Notes on redesigning a small helical binder against a glutaredoxin family protein

The target was a glutaredoxin family protein from a Spirochaetaceae bacterium, and the sequence used may be a single domain of it. Glutaredoxins are small proteins that typically help reduce disulfide bonds, using glutathione.

Target sequence: MPHQPESQDSLRYTDVNGSNNSNNVTVFALQRCGPCRDAKAFLDAHDVAYRYITVDWQLPDTRHAIKQRLEQAHGTRPIYPAIEVNGTLHFGFDAEQWTRLLDLGNGP

The binder was a minibinder of 85 residues, built mostly from helices.

Starting binder sequence: SSSDEEVFKANLNYWKEKLKGSKEAQKIVDEAIEKKEKDLYKVLLKIYKKNKEDEEIKKIIEEIAEDNFDGQFNFEEMEKEEEEN

Folding the sequences together gives this model.
């Protein structure tokens, strides 16, 4: 089985284009999440290309697979948003940290 | 990718299996699917209001909230949001 436990064909996501596209960026969020909205605004302001996944608006099997992966990486209950940059997960939104992770150097 | 209706129905049917001990909850789920209600929070709140005096069902509702909405859940906050809508 070469794929993640979550169904690739069933995964719901939004791909956001941006000129800052040198990293492979995925954000895991919840529908009712203030920090997630702050993170999205941050990425949009820096013109970052990213995939946005709303974990609580998925088919049950897909949600469980995503949550299991996030829990394994975090070691406990995930903190949202989580960002995956080139295959490495980081938990919680922090603008200074995300600037470094994405090599953004300059703010808008 | 899955449509919003597919996601809604799949999650409600998943809840229905967990709530098989409550005919009241089963009815609420069926009505939500029939009326094409798309707000999972509203449906769970309705199930909670009708079943909060049954401690076994209440525990299942709390497990659903944790599983489905991953994070802190405050039923008072969910009730407030329904009153506004």
């Amino acid at each position: 089985m070469p794929h993640q436990p979550e169904s690739q064909d069933s995964l719901r996501y939004t791909d956001v284009n941006g000129s800052n596209n040198s990293n492979n960026v995925t954000v895991f969020a919840l529908q009712r999440c203030g920090p997630c909205r702050d993170a999205k605004a941050f990425l949009d302001a820096h013109d970052v290309a990213y995939r946005y996944i709303t974990v609580d608006w998925q088919l049950p099997d897909t949600r469980h697979a995503i949550k299991q992966r996030l829990e394994q990486a975090h070691g406990t209950r995930p903190i949202y948003p989580a960002i995956e940059v080139n295959g490495t997960l980081h938990f919680g939104f922090d603008a200074e940290q995300w600037t470094r992770l994405l090599d953004l150097g300059n703010g808008p | 990718s899955s449509s919003d209706e597919e996601v809604f129905k799949a999650n409600l049917n998943y809840w229905k299996e967990k709530l098989k001990g409550s005919k009241e909850a089963q009815k609420i789920v069926d009505e939500a699917i029939e009326k094409k209600e798309k707000d999972l929070y509203k449906v769970l709140l309705k199930i909670y209001k009708k079943n909060k005096e049954d401690e076994e069902i209440k525990k299942i509702i709390e497990e659903i909230a944790e599983d489905n909405f991953d994070g802190q859940f405050n039923f008072e906050e969910m009730e407030k949001e329904e009153e506004e809508n």

Every structure and every outcome described here was computed, not measured, and the predicted effects on binding may be wrong.

The site on the target combined two kinds of surface. One was nonpolar and partly aromatic, with Trp57, Leu59 and Pro60 at its center and Leu30, Pro78 and Tyr80 further out. The other was rich in positive charge, from Arg12, Arg32, Arg63, Lys67 and Arg77, with the acids Asp56 and Glu71 among them. The binder's first helix lay against Trp57, Gln58 and Pro60, while the end of its fourth helix met Arg63, His64 and Lys67. Mutations were tried one at a time on the best design so far, called the template.

Step 1. S2D — predicted effect: unfavorable for binding. Ser2 of the binder sat in the loop before helix 1, where its backbone hydrogen-bonded to the target's Arg12 and the residue rested against Arg12 and Leu59. Asp2 kept no steady contact with the target. An acid might have been expected to suit Arg12, but no salt bridge appeared in the model, and the loss of the old contacts probably accounts for the result. The template stayed as it was.

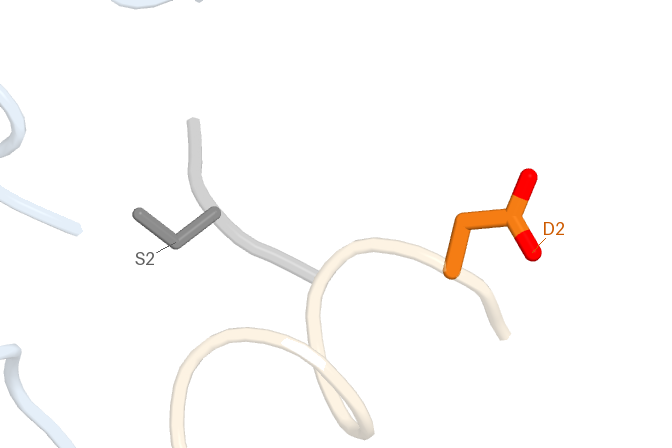
Close-up of S2D, with the old side chain in gray and the new one in orange; no target residue, which would be blue, is close enough to be drawn. Throughout, dashed lines are the polar contacts of just the one model drawn; the discussion ignores those that don't recur across predictions.

Step 2. Here V7E was examined, and binding to the target was predicted to be greatly diminished by it. Val7, on helix 1, lay against the target's Arg12, Trp57 and Gln58. With Glu7 the model settled on no trustworthy placement of the binder, so there were no new contacts to interpret. A likely reason is that a charged side chain was a poor replacement for a nonpolar one beside Trp57. Val7 was kept.

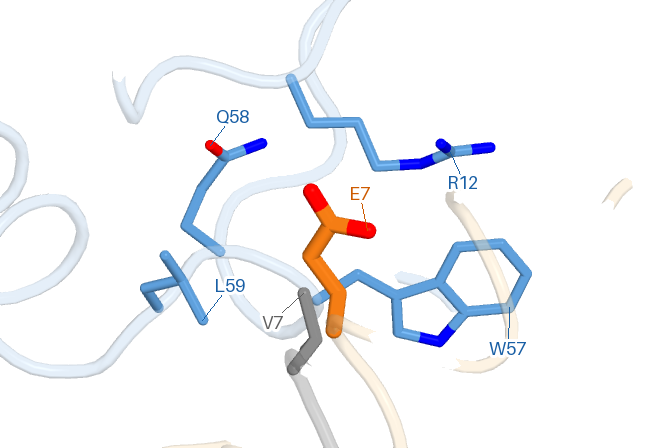
Close-up of V7E, with the target's Arg12, Trp57, Gln58 and Leu59.

Step 3. With K38Y, affinity for the target was predicted to increase. Lys38, in the loop before helix 3, had only grazed the target's Trp57. Tyr38 lay firmly against it, and elsewhere the binder's Phe69 came into contact with the target's Asp56. An aromatic side chain is a natural partner for tryptophan, which may explain the gain. K38Y was carried forward into the template.

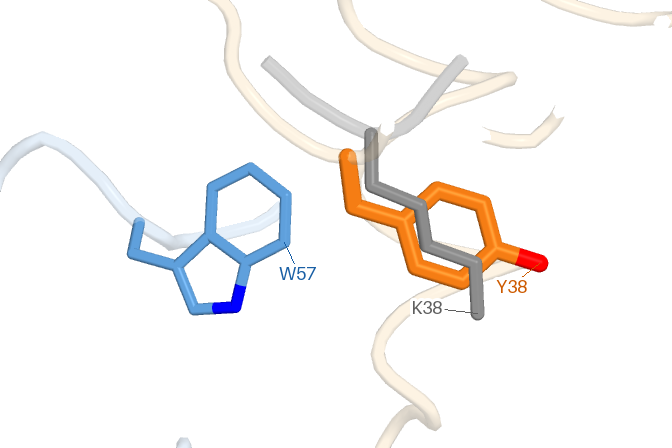
Close-up of K38Y, with the target's Trp57.

Step 4. E81V — predicted effect: neutral for binding. Glu81, on helix 5, made only slight contact with the target's Arg32 in the current template, and Val81 made no steady contact at all. Since so little was touching beforehand, there was probably little to lose. Glu81 stayed.

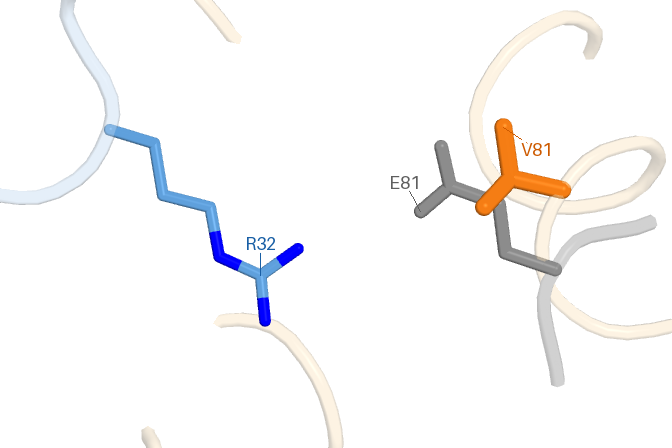
Close-up of E81V, with the target's Arg32.

Step 5. Here F8Q was examined, and the prediction was that binding would be greatly diminished by it. Phe8, on helix 1, had a single partner on the target, Trp57, which it met face on or edge on; the contacts did not say which. With Gln8 the model again found no placement it could trust. Glutamine is polar and lacks an aromatic ring, so it was probably a poor substitute next to Trp57. Phe8 was kept.

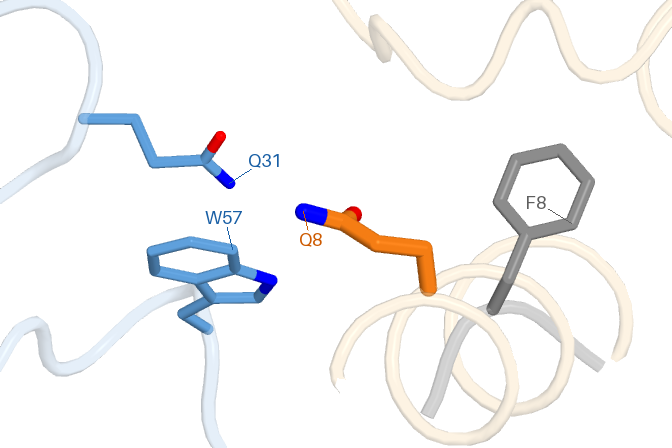
Close-up of F8Q, with the target's Gln31 and Trp57.

Step 6. With M78R, affinity for the target was predicted to stay put. Met78, on helix 5, just brushed the target's Arg32. Arg78 placed a second positive charge near that arginine, which in general is unhelpful, yet no clear cost was predicted. Perhaps the contact was too slight to matter. Met78 stayed in the template.

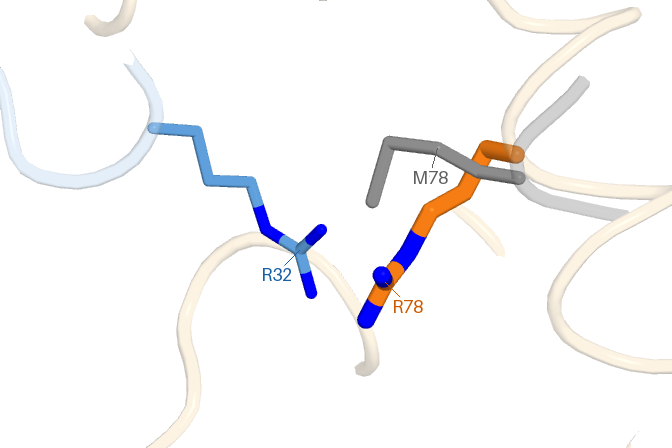
Close-up of M78R, with the target's Arg32.

Step 7. D4I — predicted effect: unfavorable for binding. Asp4, near the start of helix 1, formed a salt bridge with the target's Arg12, hydrogen-bonded to Trp57 and also rested against Trp57. Ile4 kept only the last of these. A nonpolar side chain can neither pair with arginine's charge nor form a hydrogen bond, and that loss probably outweighed the contact that remained. Asp4 was kept.

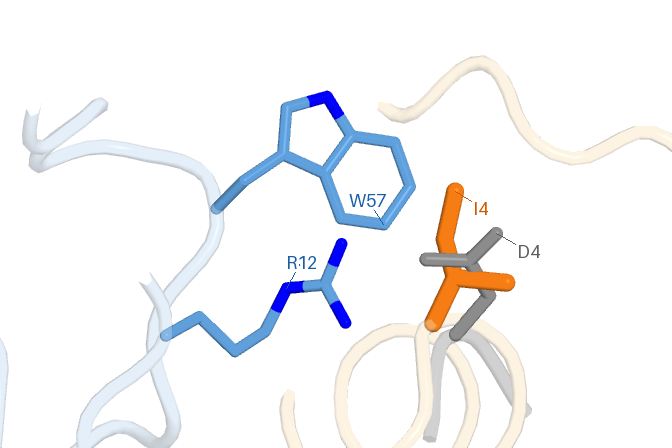
Close-up of D4I, with the target's Arg12 and Trp57.

Step 8. Here E66K was examined, and binding to the target was predicted to be unaffected by it. Glu66, on helix 4, formed a salt bridge with the target's Arg77, and its backbone hydrogen-bonded to Lys67. Lys66 kept the backbone bond but set a positive charge near Arg77. On charge alone this looks like a bad trade, and the contacts do not explain why it cost nothing noticeable. Glu66 stayed.

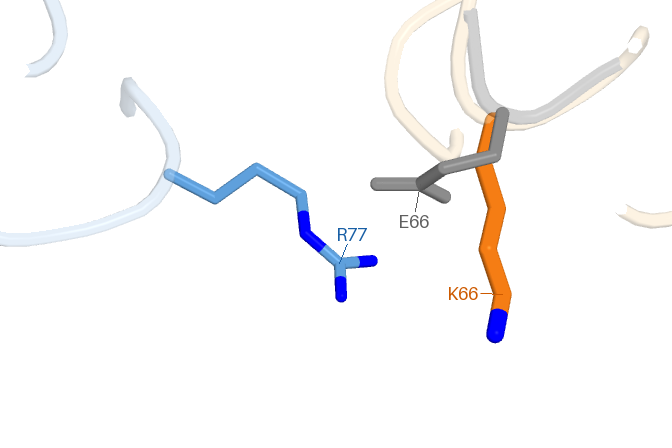
Close-up of E66K, with the target's Arg77.

Step 9. With N68Q, affinity for the target was predicted to increase. Asn68, on helix 4, hydrogen-bonded to the target's Arg63. Gln68 kept that bond, rested against Arg63 and added a hydrogen bond to the backbone of Asp56. Glutamine has the same amide group on a longer side chain, and the extra reach may be what allowed the second bond. N68Q joined K38Y in the template.

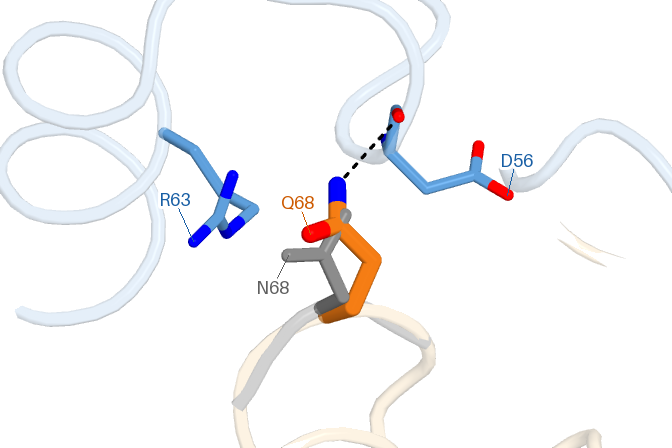
Close-up of N68Q, with the target's Asp56 and Arg63.

Step 10. Q68D — predicted effect: unfavorable for binding. The new Gln68 was replaced by an acid. Asp68 did form a salt bridge with the target's Arg63, but the hydrogen bond to the backbone of Asp56 was gone. Nearby, Asp67 lost its own salt bridge and backbone hydrogen bond to Arg63, and Glu66 lost its backbone bond to Lys67. Tyr41 gained contacts with Gln31 and Asp56. The new salt bridge seems to have replaced an existing one instead of adding to it. Gln68 was kept.

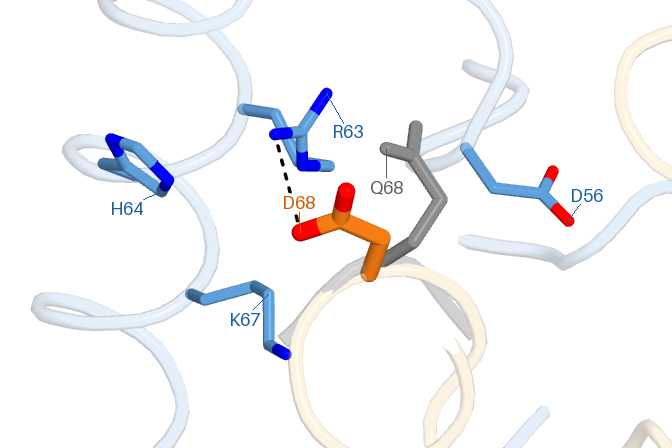
Close-up of Q68D, with the target's Asp56, Arg63, His64 and Lys67.

Step 11. Here D67A was examined, and binding to the target was predicted to be greatly diminished by it. Asp67, on helix 4, formed a salt bridge with the target's Arg63 and a hydrogen bond to His64, while its backbone bonded to Arg63 and Lys67. Ala67 kept only the backbone bond to Lys67. Tyr14 also lost its contact with His64, and Tyr38 its contact with Trp57. Alanine has neither charge nor a polar group to offer, which probably explains much of the loss. Asp67 stayed.

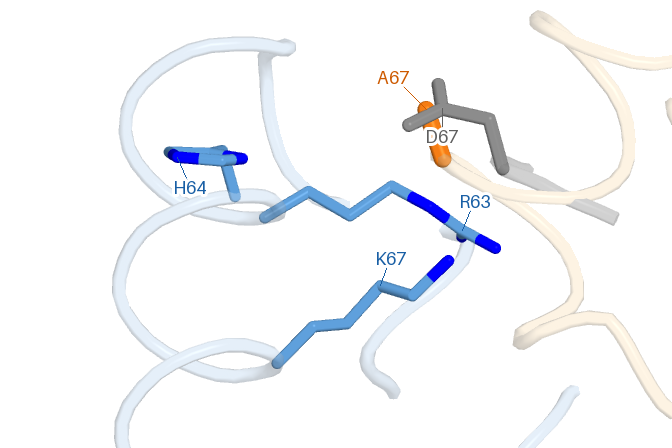
Close-up of D67A, with the target's Arg63, His64 and Lys67.

Step 12. With E66Q, affinity for the target was predicted to stay put. Gln66 gave up the salt bridge with the target's Arg77 but kept the backbone hydrogen bond to Lys67, and Asp70 lost its contact with Arg77. The salt bridge therefore seems to have contributed little. Glu66 was kept.

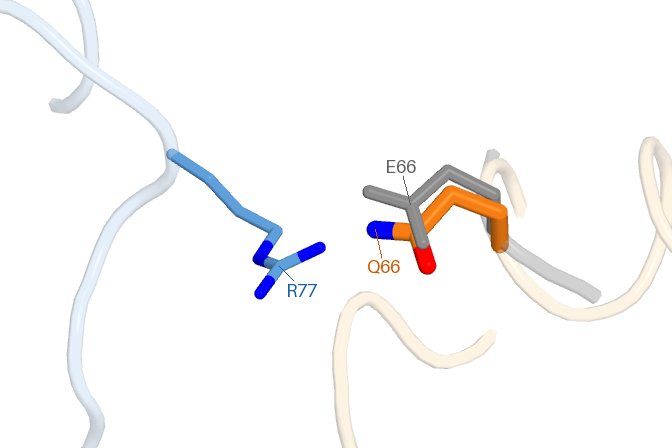
Close-up of E66Q, with the target's Arg77.

Step 13. V7I — predicted effect: neutral for binding. In the current template Val7 lay against the target's Trp57 and Gln58. Ile7 kept both contacts and reached Arg12 too, while Ser2 gained a hydrogen bond to the backbone of Ser10. Isoleucine is a slightly larger nonpolar side chain, so the character of the contact probably changed little. Val7 stayed.

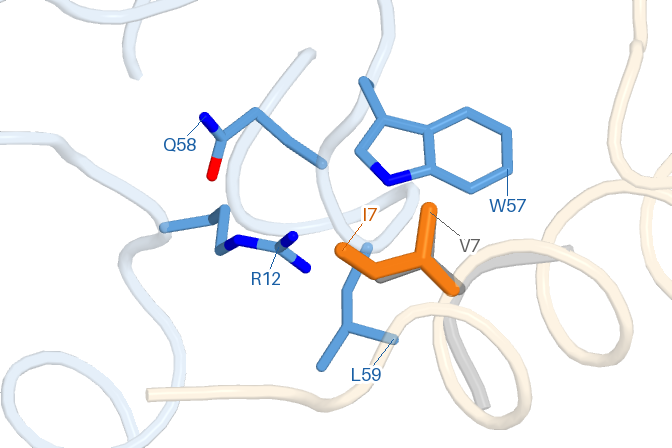
Close-up of V7I, with the target's Arg12, Trp57, Gln58 and Leu59.

Step 14. Here E66D was examined, and binding to the target was predicted to be unaffected by it. Asp66 kept the salt bridge with the target's Arg77 but lost the backbone hydrogen bond to Lys67, and Asp70 lost its salt bridge with Lys67. Keeping the negative charge may have helped offset this, though the contacts do not settle the matter. Glu66 stayed.

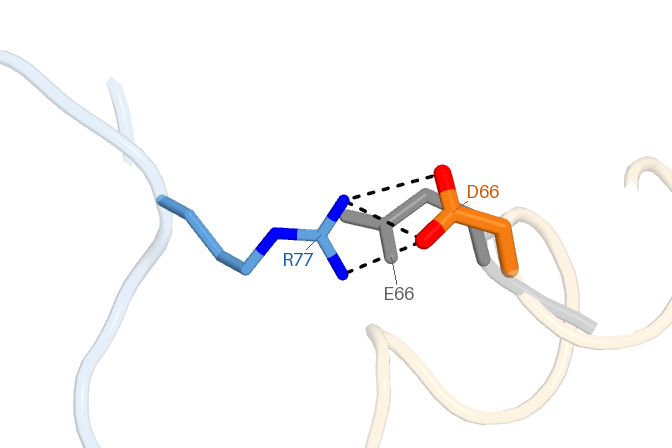
Close-up of E66D, with the target's Arg77.

Step 15. With S2Y, affinity for the target was predicted to stay put. Tyr2 kept the backbone hydrogen bond to the target's Arg12 and the contact with Leu59, and it added one with Ser10. Ala10 of the binder lost its contact with Pro60. The gain and the loss may roughly have cancelled. Ser2 was kept.

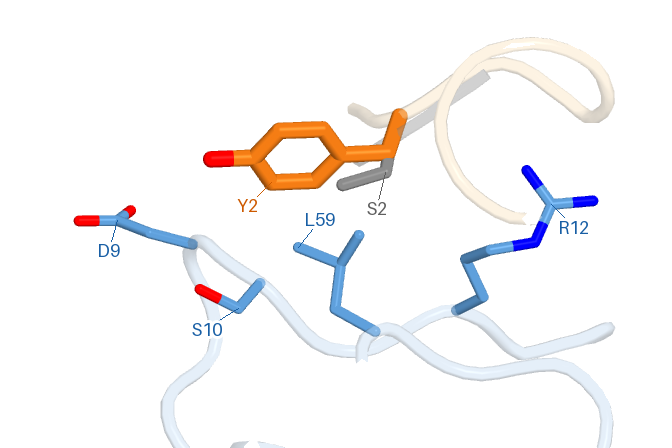
Close-up of S2Y, with the target's Asp9, Ser10, Arg12 and Leu59.

Step 16. D67N — predicted effect: strongly unfavorable for binding. Asn67 still hydrogen-bonded to the target's His64, and its backbone to Lys67, but the salt bridge and backbone bond to Arg63 were gone. The whole binder also shifted, and Ser2 and Asp4 lost contacts with Arg12, Leu59 and Trp57. Asparagine is close to aspartate in size but carries no charge, so the missing charge was probably important. Asp67 was kept.

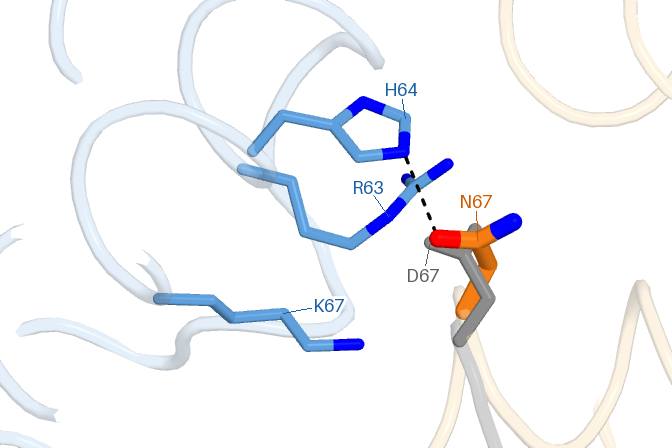
Close-up of D67N, with the target's Arg63, His64 and Lys67.

The best design overall was therefore the starting binder with K38Y and N68Q, and it was predicted to bind far better than the start.

Final binder sequence: SSSDEEVFKANLNYWKEKLKGSKEAQKIVDEAIEKKEYDLYKVLLKIYKKNKEDEEIKKIIEEIAEDQFDGQFNFEEMEKEEEEN

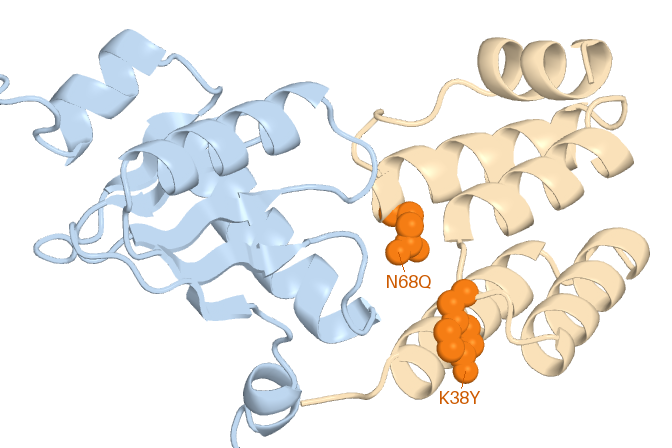
The whole final complex, with the target in pale blue, the binder in pale orange, and the side chains that differ from the start as orange spheres.

What did this target want from a binder, as far as the predictions go? Around Trp57 they favored nonpolar and aromatic side chains: Phe at position 8, Val or Ile at position 7, and Tyr at position 38, although that last gain came together with a new contact from Phe69. A polar or charged residue at position 8 or 7 is best avoided, judging by the one tried at each.

Facing the positive charges, the predictions favored acids in particular places. Asp4 suited Arg12 and Trp57 better than Ile did. Asp67 appeared to matter most, since neither Ala nor Asn could replace it opposite Arg63 and His64. More acid was not automatically better: beside Asp67, position 68 favored the longer, neutral Gln over both Asn and Asp. At position 2, Ser and Tyr kept the backbone bond to Arg12 and were predicted to do equally well, whereas Asp lost it and did worse.

Other positions looked tolerant. Position 66 accepted Glu, Lys, Gln or Asp with no clear change, and the single swaps tried at positions 78 and 81, near Arg32, made little difference. The predictions would favor leaving Asp4, Val7, Phe8 and Asp67 in place and looking for new gains where a residue only grazes the target, as Lys38 did, while remembering that such places did not always reward a change.